The target was bacterial steroid delta-isomerase.

Target sequence: MDNTHKIATVHKYVEAFANSDIQLIREIYAEDAVVEDPVGSEPHVGIDAVVRFYEGAFATGARLALTGDVRCAGNAAAFPFKVIMEGIDISPIDVFEFNDAGKVVKMKAYWGG

Starting binder sequence: MNGAFRMTEEEYRELKRQMRESRRVIREARELVAALRNGEDVDEEEVEEIRKQLSPLALYLVMYLMRFGPDNEEALSILKQLQEVLRQLRQ

Predicted starting complex, target first:
Amino acid sequence: MDNTHKIATVHKYVEAFANSDIQLIREIYAEDAVVEDPVGSEPHVGIDAVVRFYEGAFATGARLALTGDVRCAGNAAAFPFKVIMEGIDISPIDVFEFNDAGKVVKMKAYWGG
Amino acid sequence: MNGAFRMTEEEYRELKRQMRESRRVIREARELVAALRNGEDVDEEEVEEIRKQLSPLALYLVMYLMRFGPDNEEALSILKQLQEVLRQLRQ
């Protein structure tokens, strides 16, 4: 899988937060996706649970700003960003793992530790 | 916890405690905001102390909403009020 798609997916993810656009989340994630955010928490399993998680996140008004380049290897992309939200100082690293159809099948967010 | 997304009784009690504390601190913050709007001298240290109380309350509700979704309108309303007073104190 070339890096162009993986990088484009990360920018789509940032756009989803900018516009609170849940349909972009549905485009990004596989039906069987698993989201662990933060790592160590109970994962959100399957697209319905993933959508509920992002609906909660969008309700907070959070936006994301990339703080460095998207790093790609194999079927994965890792990217650093800052959560833009009043009174919150969180700078996670997220890792997307892609399936053969180019959908994100696993996401882990590193923060809170 | 056995891994379900259901809120335990303990989690529910903690949510209620956090919401009560949030309402209290919001009232205090609004008094400070009103003083600033009236042109009163407000100590920068006093502003920082109230911000230190507000930020963890906001983070708790952010994490609650991310875990359990957006359906609790009261929790969402309190989060919006916390964010608004934090913004107002930033000037």

All structures and binding effects described here come from computation rather than from experiment.

## Design 1

The starting binder, the first parent, received four replacements: F to Y at position 5, M to L at 66, R to K at 67 and P to E at 70. The predicted effect was strongly negative, and they were discarded. Binder P70, in a loop, had rested against target E55 and G56, whereas E70 brought a negative charge close to E55, a likely source of repulsion. Y5 lost the contact with target H44, and K67 the slight contacts with E42 and H44. L66 still met target F53 and A57 and added W111.

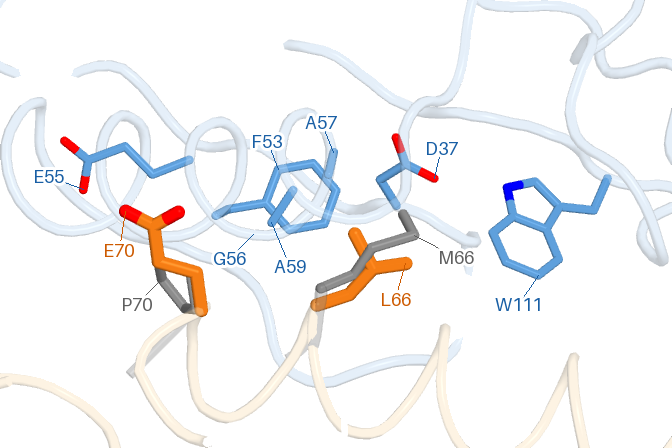
M to L at position 66 and P to E at 70 are shown with target F53, E55, A57 and W111, with old side chains gray, new ones orange and target residues blue. Each close-up shows one of several predicted models, with close polar atoms joined by dashes; some don't hold up in repeat predictions, and the text doesn't count them.

## Design 2

Helix 3 received Q to R at position 83 and L to Y at 86. This design ranked better and became the parent. Binder R83 kept the hydrogen bond to the backbone of target T60, added packing against M85 and E86, and formed a salt bridge with E86. Binder Y86 covered target G87 as well as E86, and binder R87 replaced R90 as a salt-bridge partner of E86. A long cation and a broad ring plausibly suited this acidic loop, although their contributions were not separated.

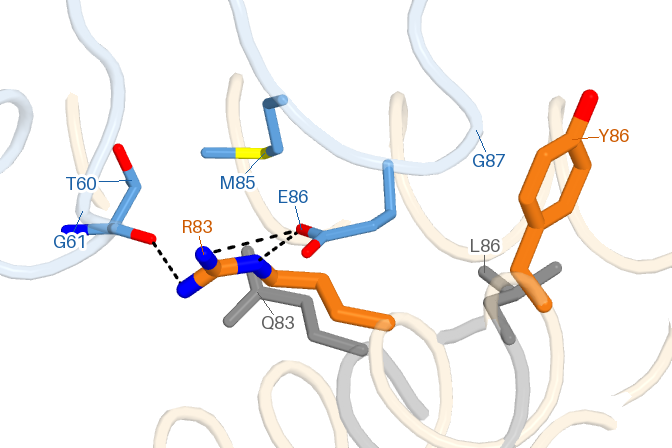
Q to R at position 83 and L to Y at 86 are shown with target T60, M85, E86 and G87.

## Design 3

L to F at position 59 and V to E at 62, both in helix 2, were computed to be highly unfavorable and were dropped. No reliable binding arrangement emerged. In the parent, L59 lay against target I88, and V62 against T60 and M85. This largely nonpolar patch may have accommodated a carboxylate or a bulkier ring poorly.

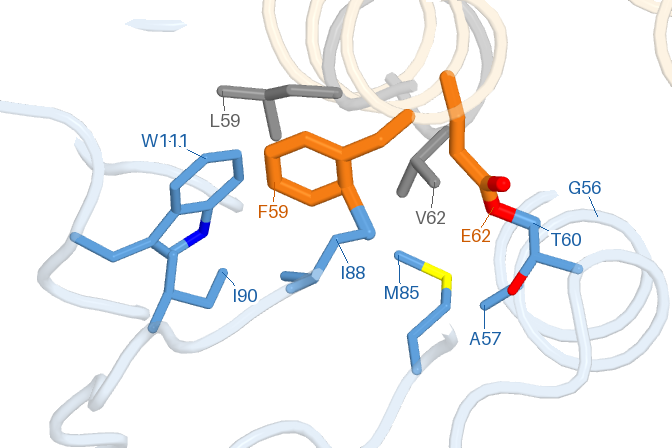
L to F at position 59 and V to E at 62 are shown with target T60, M85 and I88.

## Design 4

A to D at position 58 and P to T at 70 gave a large predicted loss, so the parent stayed. The binder could not be placed with confidence. Its A58 had only grazed target I88, a hydrophobic neighbor ill suited to aspartate. Threonine may also have lacked the shape and rigidity with which P70 fitted against target E55 and G56.

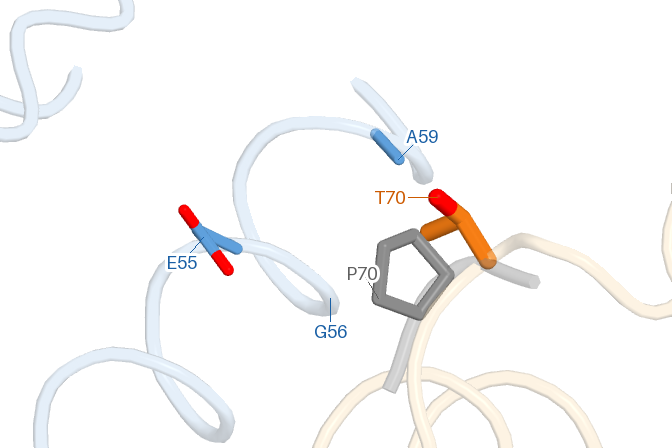
P to T at position 70 is shown with target E55, G56 and A59.

## Design 5

V to T at position 62 with R to G at 83 was predicted to destabilize the complex greatly and was not kept. Binder T62, more polar than valine, retained target M85 but lost T60. G83 barely reached target E86, giving up arginine's salt bridge, hydrogen bond and packing; glycine also tends to weaken helices. A new contact between binder L79 and target M85 evidently did not compensate.

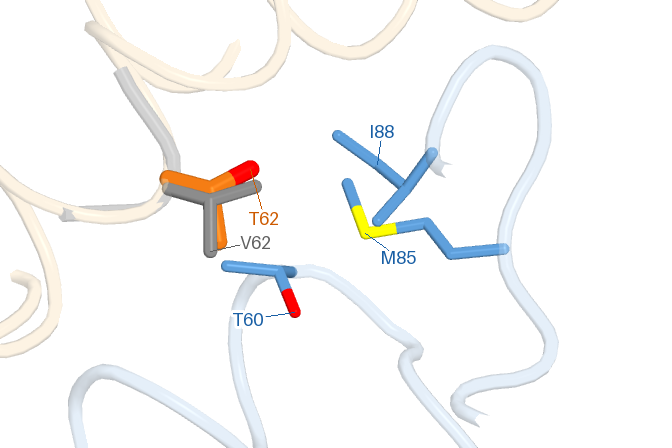
V to T at position 62 is shown with target T60, M85 and I88.

## Design 6

The replacements were A to P at position 58, L to M at 65, R to F at 67 and Y to R at 86. The design ranked far worse and was set aside, its placement on the target uncertain. In the parent, L65 met target G56 and T60, R67 formed a salt bridge with E42, and Y86 covered E86 and G87. Disturbing these contacts may have mattered, as may proline's tendency to distort helix 2.

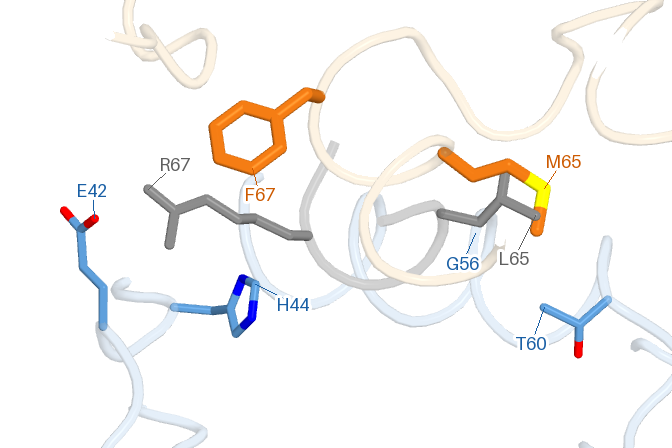
L to M at position 65 and R to F at 67 are overlaid on the parent's pose, with target E42, H44, G56 and T60.

## Design 7

For P to A at position 70 and R to V at 87, the predicted effect was strongly negative, and neither was retained. Binder A70 only brushed target E55, G56 and A59, where proline had sat firmly against the first two. V87 still touched target E86 but could not form a salt bridge. As in designs 1 and 4, removing P70 accompanied a large predicted loss, though never as the sole replacement.

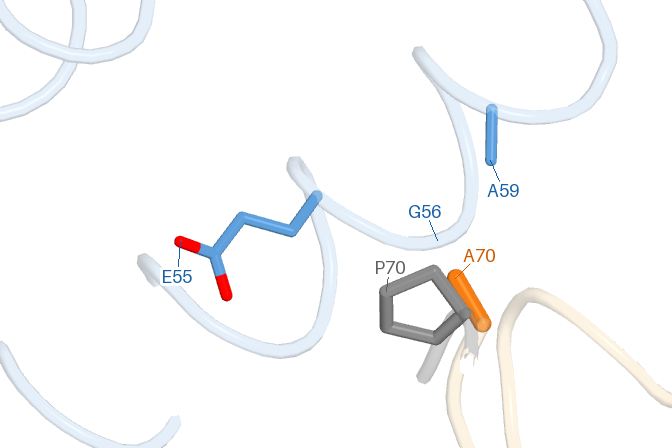
P to A at position 70 is shown with target E55, G56 and A59.

## Design 8

This design combined A to I at position 4, P to G at 56, R to K at 67 and L to V at 76. It was computed to be favorable and became the parent. The contacts did not explain the gain. Binder I4 acquired only a slight contact with target R52, K67 exchanged the E42 salt bridge for marginal contacts with E42 and H44, and V76 loosened the packing on A59. Position 56 had no persistent target contact with either residue, although removing proline might have relaxed helix 2.

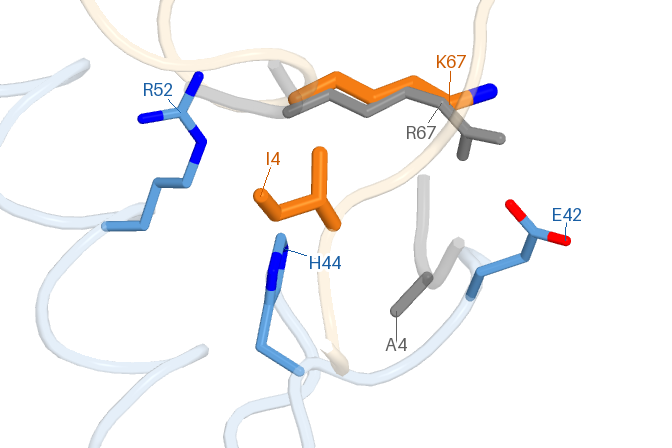
A to I at position 4 and R to K at 67 are shown with target E42, H44 and R52.

## Design 9

I to E at position 4, A to V at 58, M to H at 66 and D to N at 71 produced a large predicted loss and were discarded. No dependable model of the complex resulted. Neutral N71 could not reproduce the parent's salt bridge from D71 to target R52, and polar histidine probably suited target F53 and A57 less well than methionine. Positions 4 and 58 had made only slight contacts.

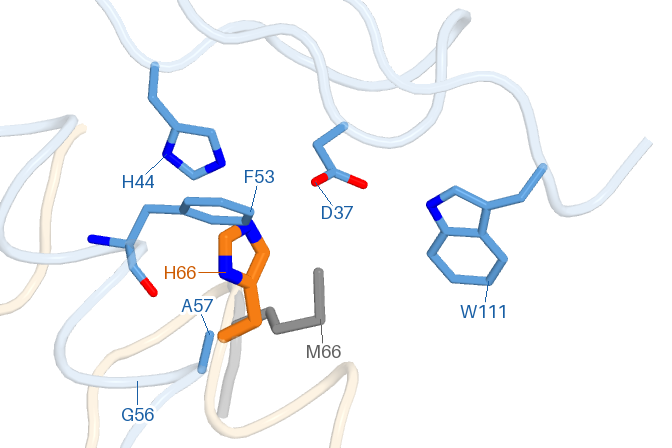
M to H at position 66 is overlaid on the parent's pose, with target F53, A57 and W111.

## Design 10

F to Y at position 5, M to L at 66, F to D at 68 and L to D at 79 ranked far worse, leaving the parent in place. The binding arrangement was unresolved. Binder L79 had packed against target T60, and the backbone of F68 had hydrogen-bonded to R52. Turning two hydrophobic helix residues into aspartates could have harmed both interface and fold. The replacements at 5 and 66, shared with design 1, also remained suspect.

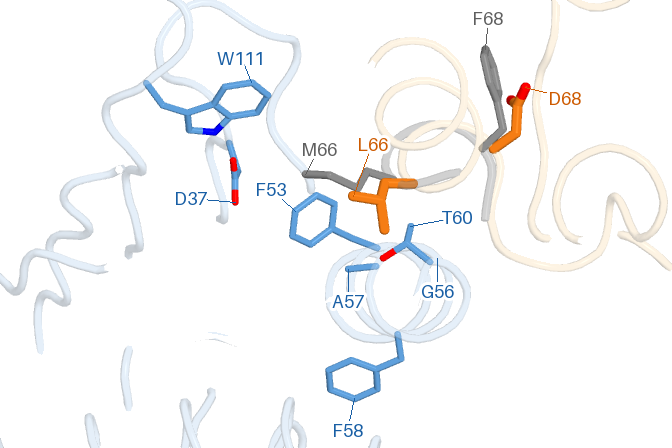
M to L at position 66 and F to D at 68 are overlaid on the parent's pose, with target F53, G56, A57 and W111.

## Design 11

At the end of helix 2, F to Y at position 68 was paired with G to L at 69. The pair was computed to be highly unfavorable and was dropped, with no trustworthy placement obtained. Binder G69 had skimmed target R52 and G56, so leucine may have crowded them or strained the loop. Tyrosine could in principle have kept the backbone hydrogen bond to R52.

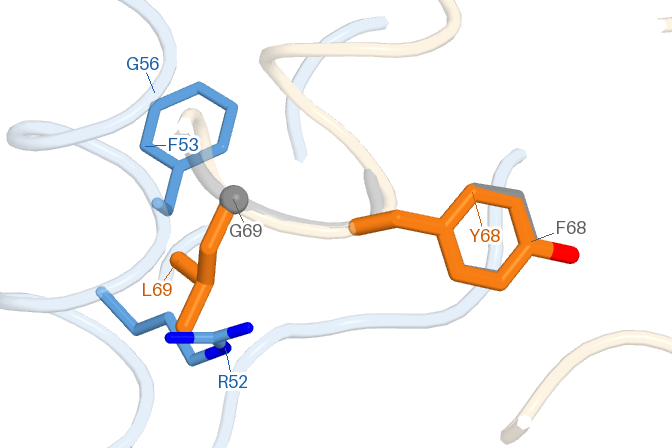
F to Y at position 68 and G to L at 69 are overlaid on the parent's pose, with target R52, F53 and G56.

## Design 12

F to L at position 5, S to A at 55, L to E at 59 and Y to A at 86 were predicted to destabilize the complex severely and were not adopted. The new contacts could not be established. Binder S55 had hydrogen-bonded to the backbone of target G87, L59 had packed on I88, and Y86 had covered E86 and G87. Losing a hydroxyl and a ring while adding a charge probably undermined the hold on this one loop. F5 had lain elsewhere, against target E42 and H44.

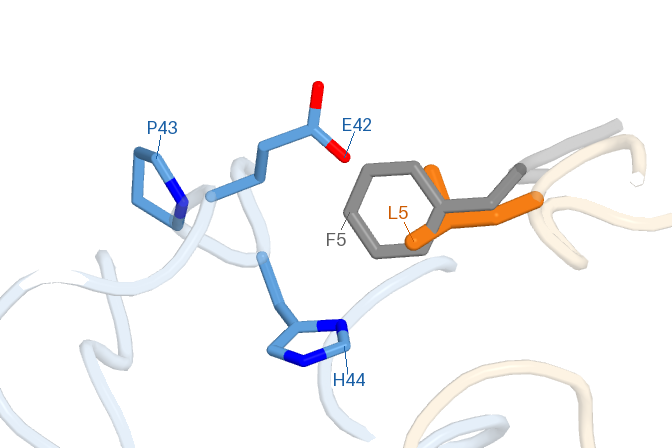
F to L at position 5 is overlaid on the parent's pose, with target E42, P43 and H44.

## Design 13

The replacements were A to E at position 58, M to F at 66, F to Y at 68 and D to E at 71. The predicted effect was strongly negative, so the parent was retained. The binder's position was again uncertain. E58 would have put a charge near target I88, and a rigid ring may have fitted F53 and A57 less readily than flexible M66. E71 preserved the charge that had paired with target R52 but changed its reach.

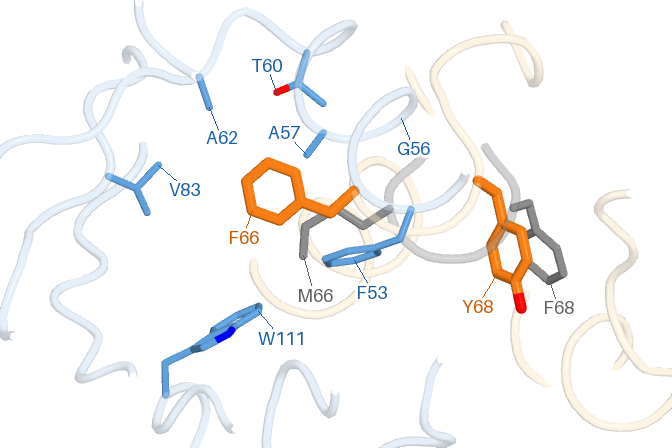
M to F at position 66 and F to Y at 68 are shown with target F53, G56, A57 and W111.

## Design 14

F to I at position 5, I to V at 50, K to R at 67 and V to I at 76 left the ranking about the same and were not carried forward. Binder I5 kept the packing on target E42 and H44, suggesting that a ring was not required. R67 restored the E42 salt bridge and I76 packed more fully on A59, without a net predicted benefit. Position 50 stayed outside the interface.

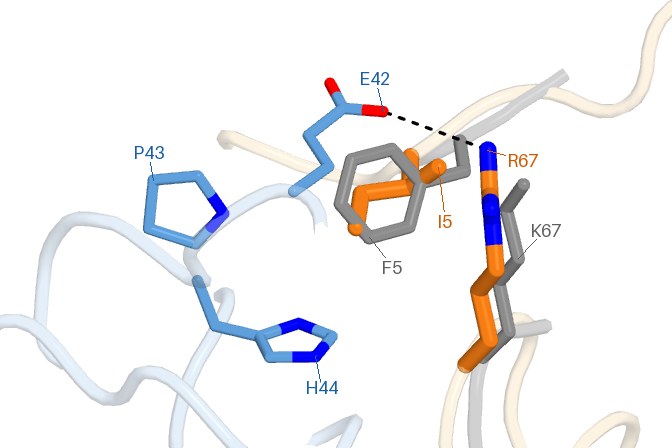
F to I at position 5 and K to R at 67 are shown with target E42, P43 and H44.

## Design 15

In helix 1, S to A at position 22 and N to A at 38 were computed to be roughly neutral, and the parent stood. Neither position made a lasting target contact before or after, consistent with that result.

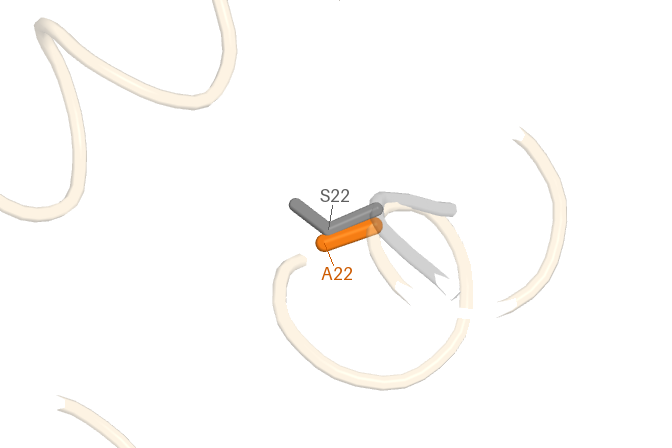
S to A at position 22 is shown, with no target residue near enough to be drawn.

## Design 16

F to A at position 5, F to W at 68, L to K at 79 and R to A at 87 brought a large predicted loss and were discarded. No credible binding arrangement was found. The alanines removed side chains that had packed on target E42 and H44 and formed a salt bridge with E86. Lysine introduced a charge where L79 had met target T60, and tryptophan enlarged the end of helix 2. Any of these could have contributed.

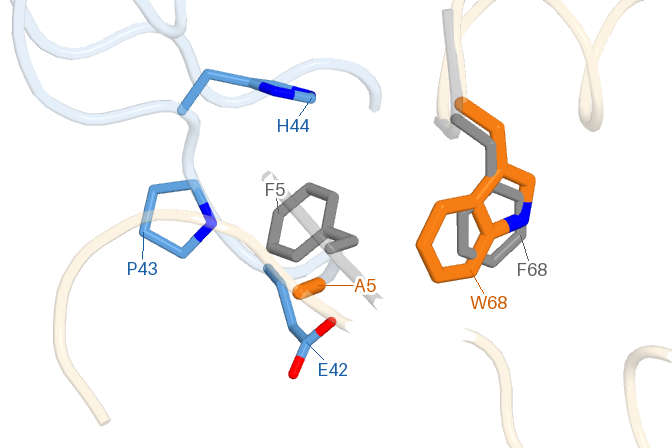
F to A at position 5 and F to W at 68 are overlaid on the parent's pose, with target E42, P43 and H44.

## Design 17

F to I at position 5 with K to R at 16 had little predicted effect and was not kept. Binder I5 retained target E42 but lost H44, and binder R87 lost its packing on E86. Position 16, in helix 1, remained outside the interface. As in design 14, isoleucine appeared tolerated at position 5.

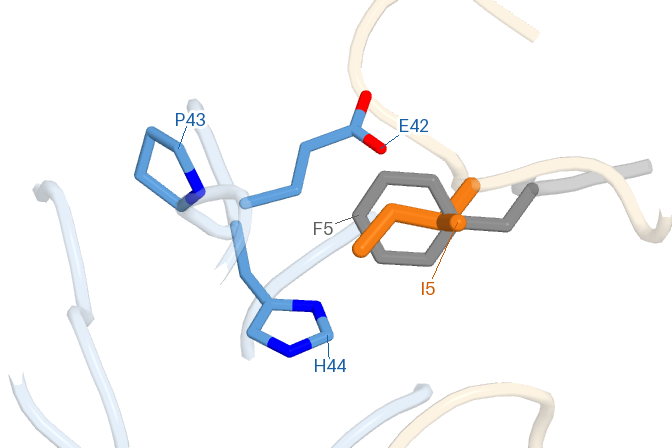
F to I at position 5 is shown with target E42, P43 and H44.

## Final design and target preferences

Design 8 was the best overall and ranked better than the start, with a confidently modelled interface. It carried the two replacements from design 2 and its own four.

Final binder sequence: MNGIFRMTEEEYRELKRQMRESRRVIREARELVAALRNGEDVDEEEVEEIRKQLSGLALYLVMYLMKFGPDNEEAVSILKQLREVYRQLRQ

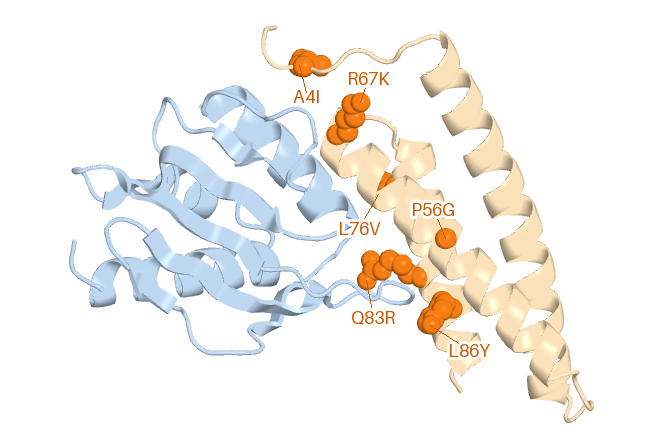
The final complex is shown with the target pale blue, the binder pale orange and side chains differing from the start as orange spheres.

The predictions favored a hydrophobic face on the binder: L59 against target I88, V62 against T60 and M85, M63 against W111, L65 against G56 and T60, M66 against F53 and A57, and L79 against T60. At target E86 and G87, they favored arginines at binder positions 83 and 87, tyrosine at 86 and a hydrogen-bonding serine at 55. Near target R52, E55 and G56, the preferred binder segment was F68, G69, P70 and D71, supplying a backbone hydrogen bond, close packing and a salt bridge. Position 5 accepted phenylalanine or isoleucine beside target E42, and position 67 either lysine or arginine.

The predictions disfavored designs that put charges at binder positions 58, 59, 62 or 79, replaced M66 or the segment from 68 to 71, or removed the arginines facing target E86. Because replacements always came in groups, these preferences were inferred from combinations rather than established residue by residue.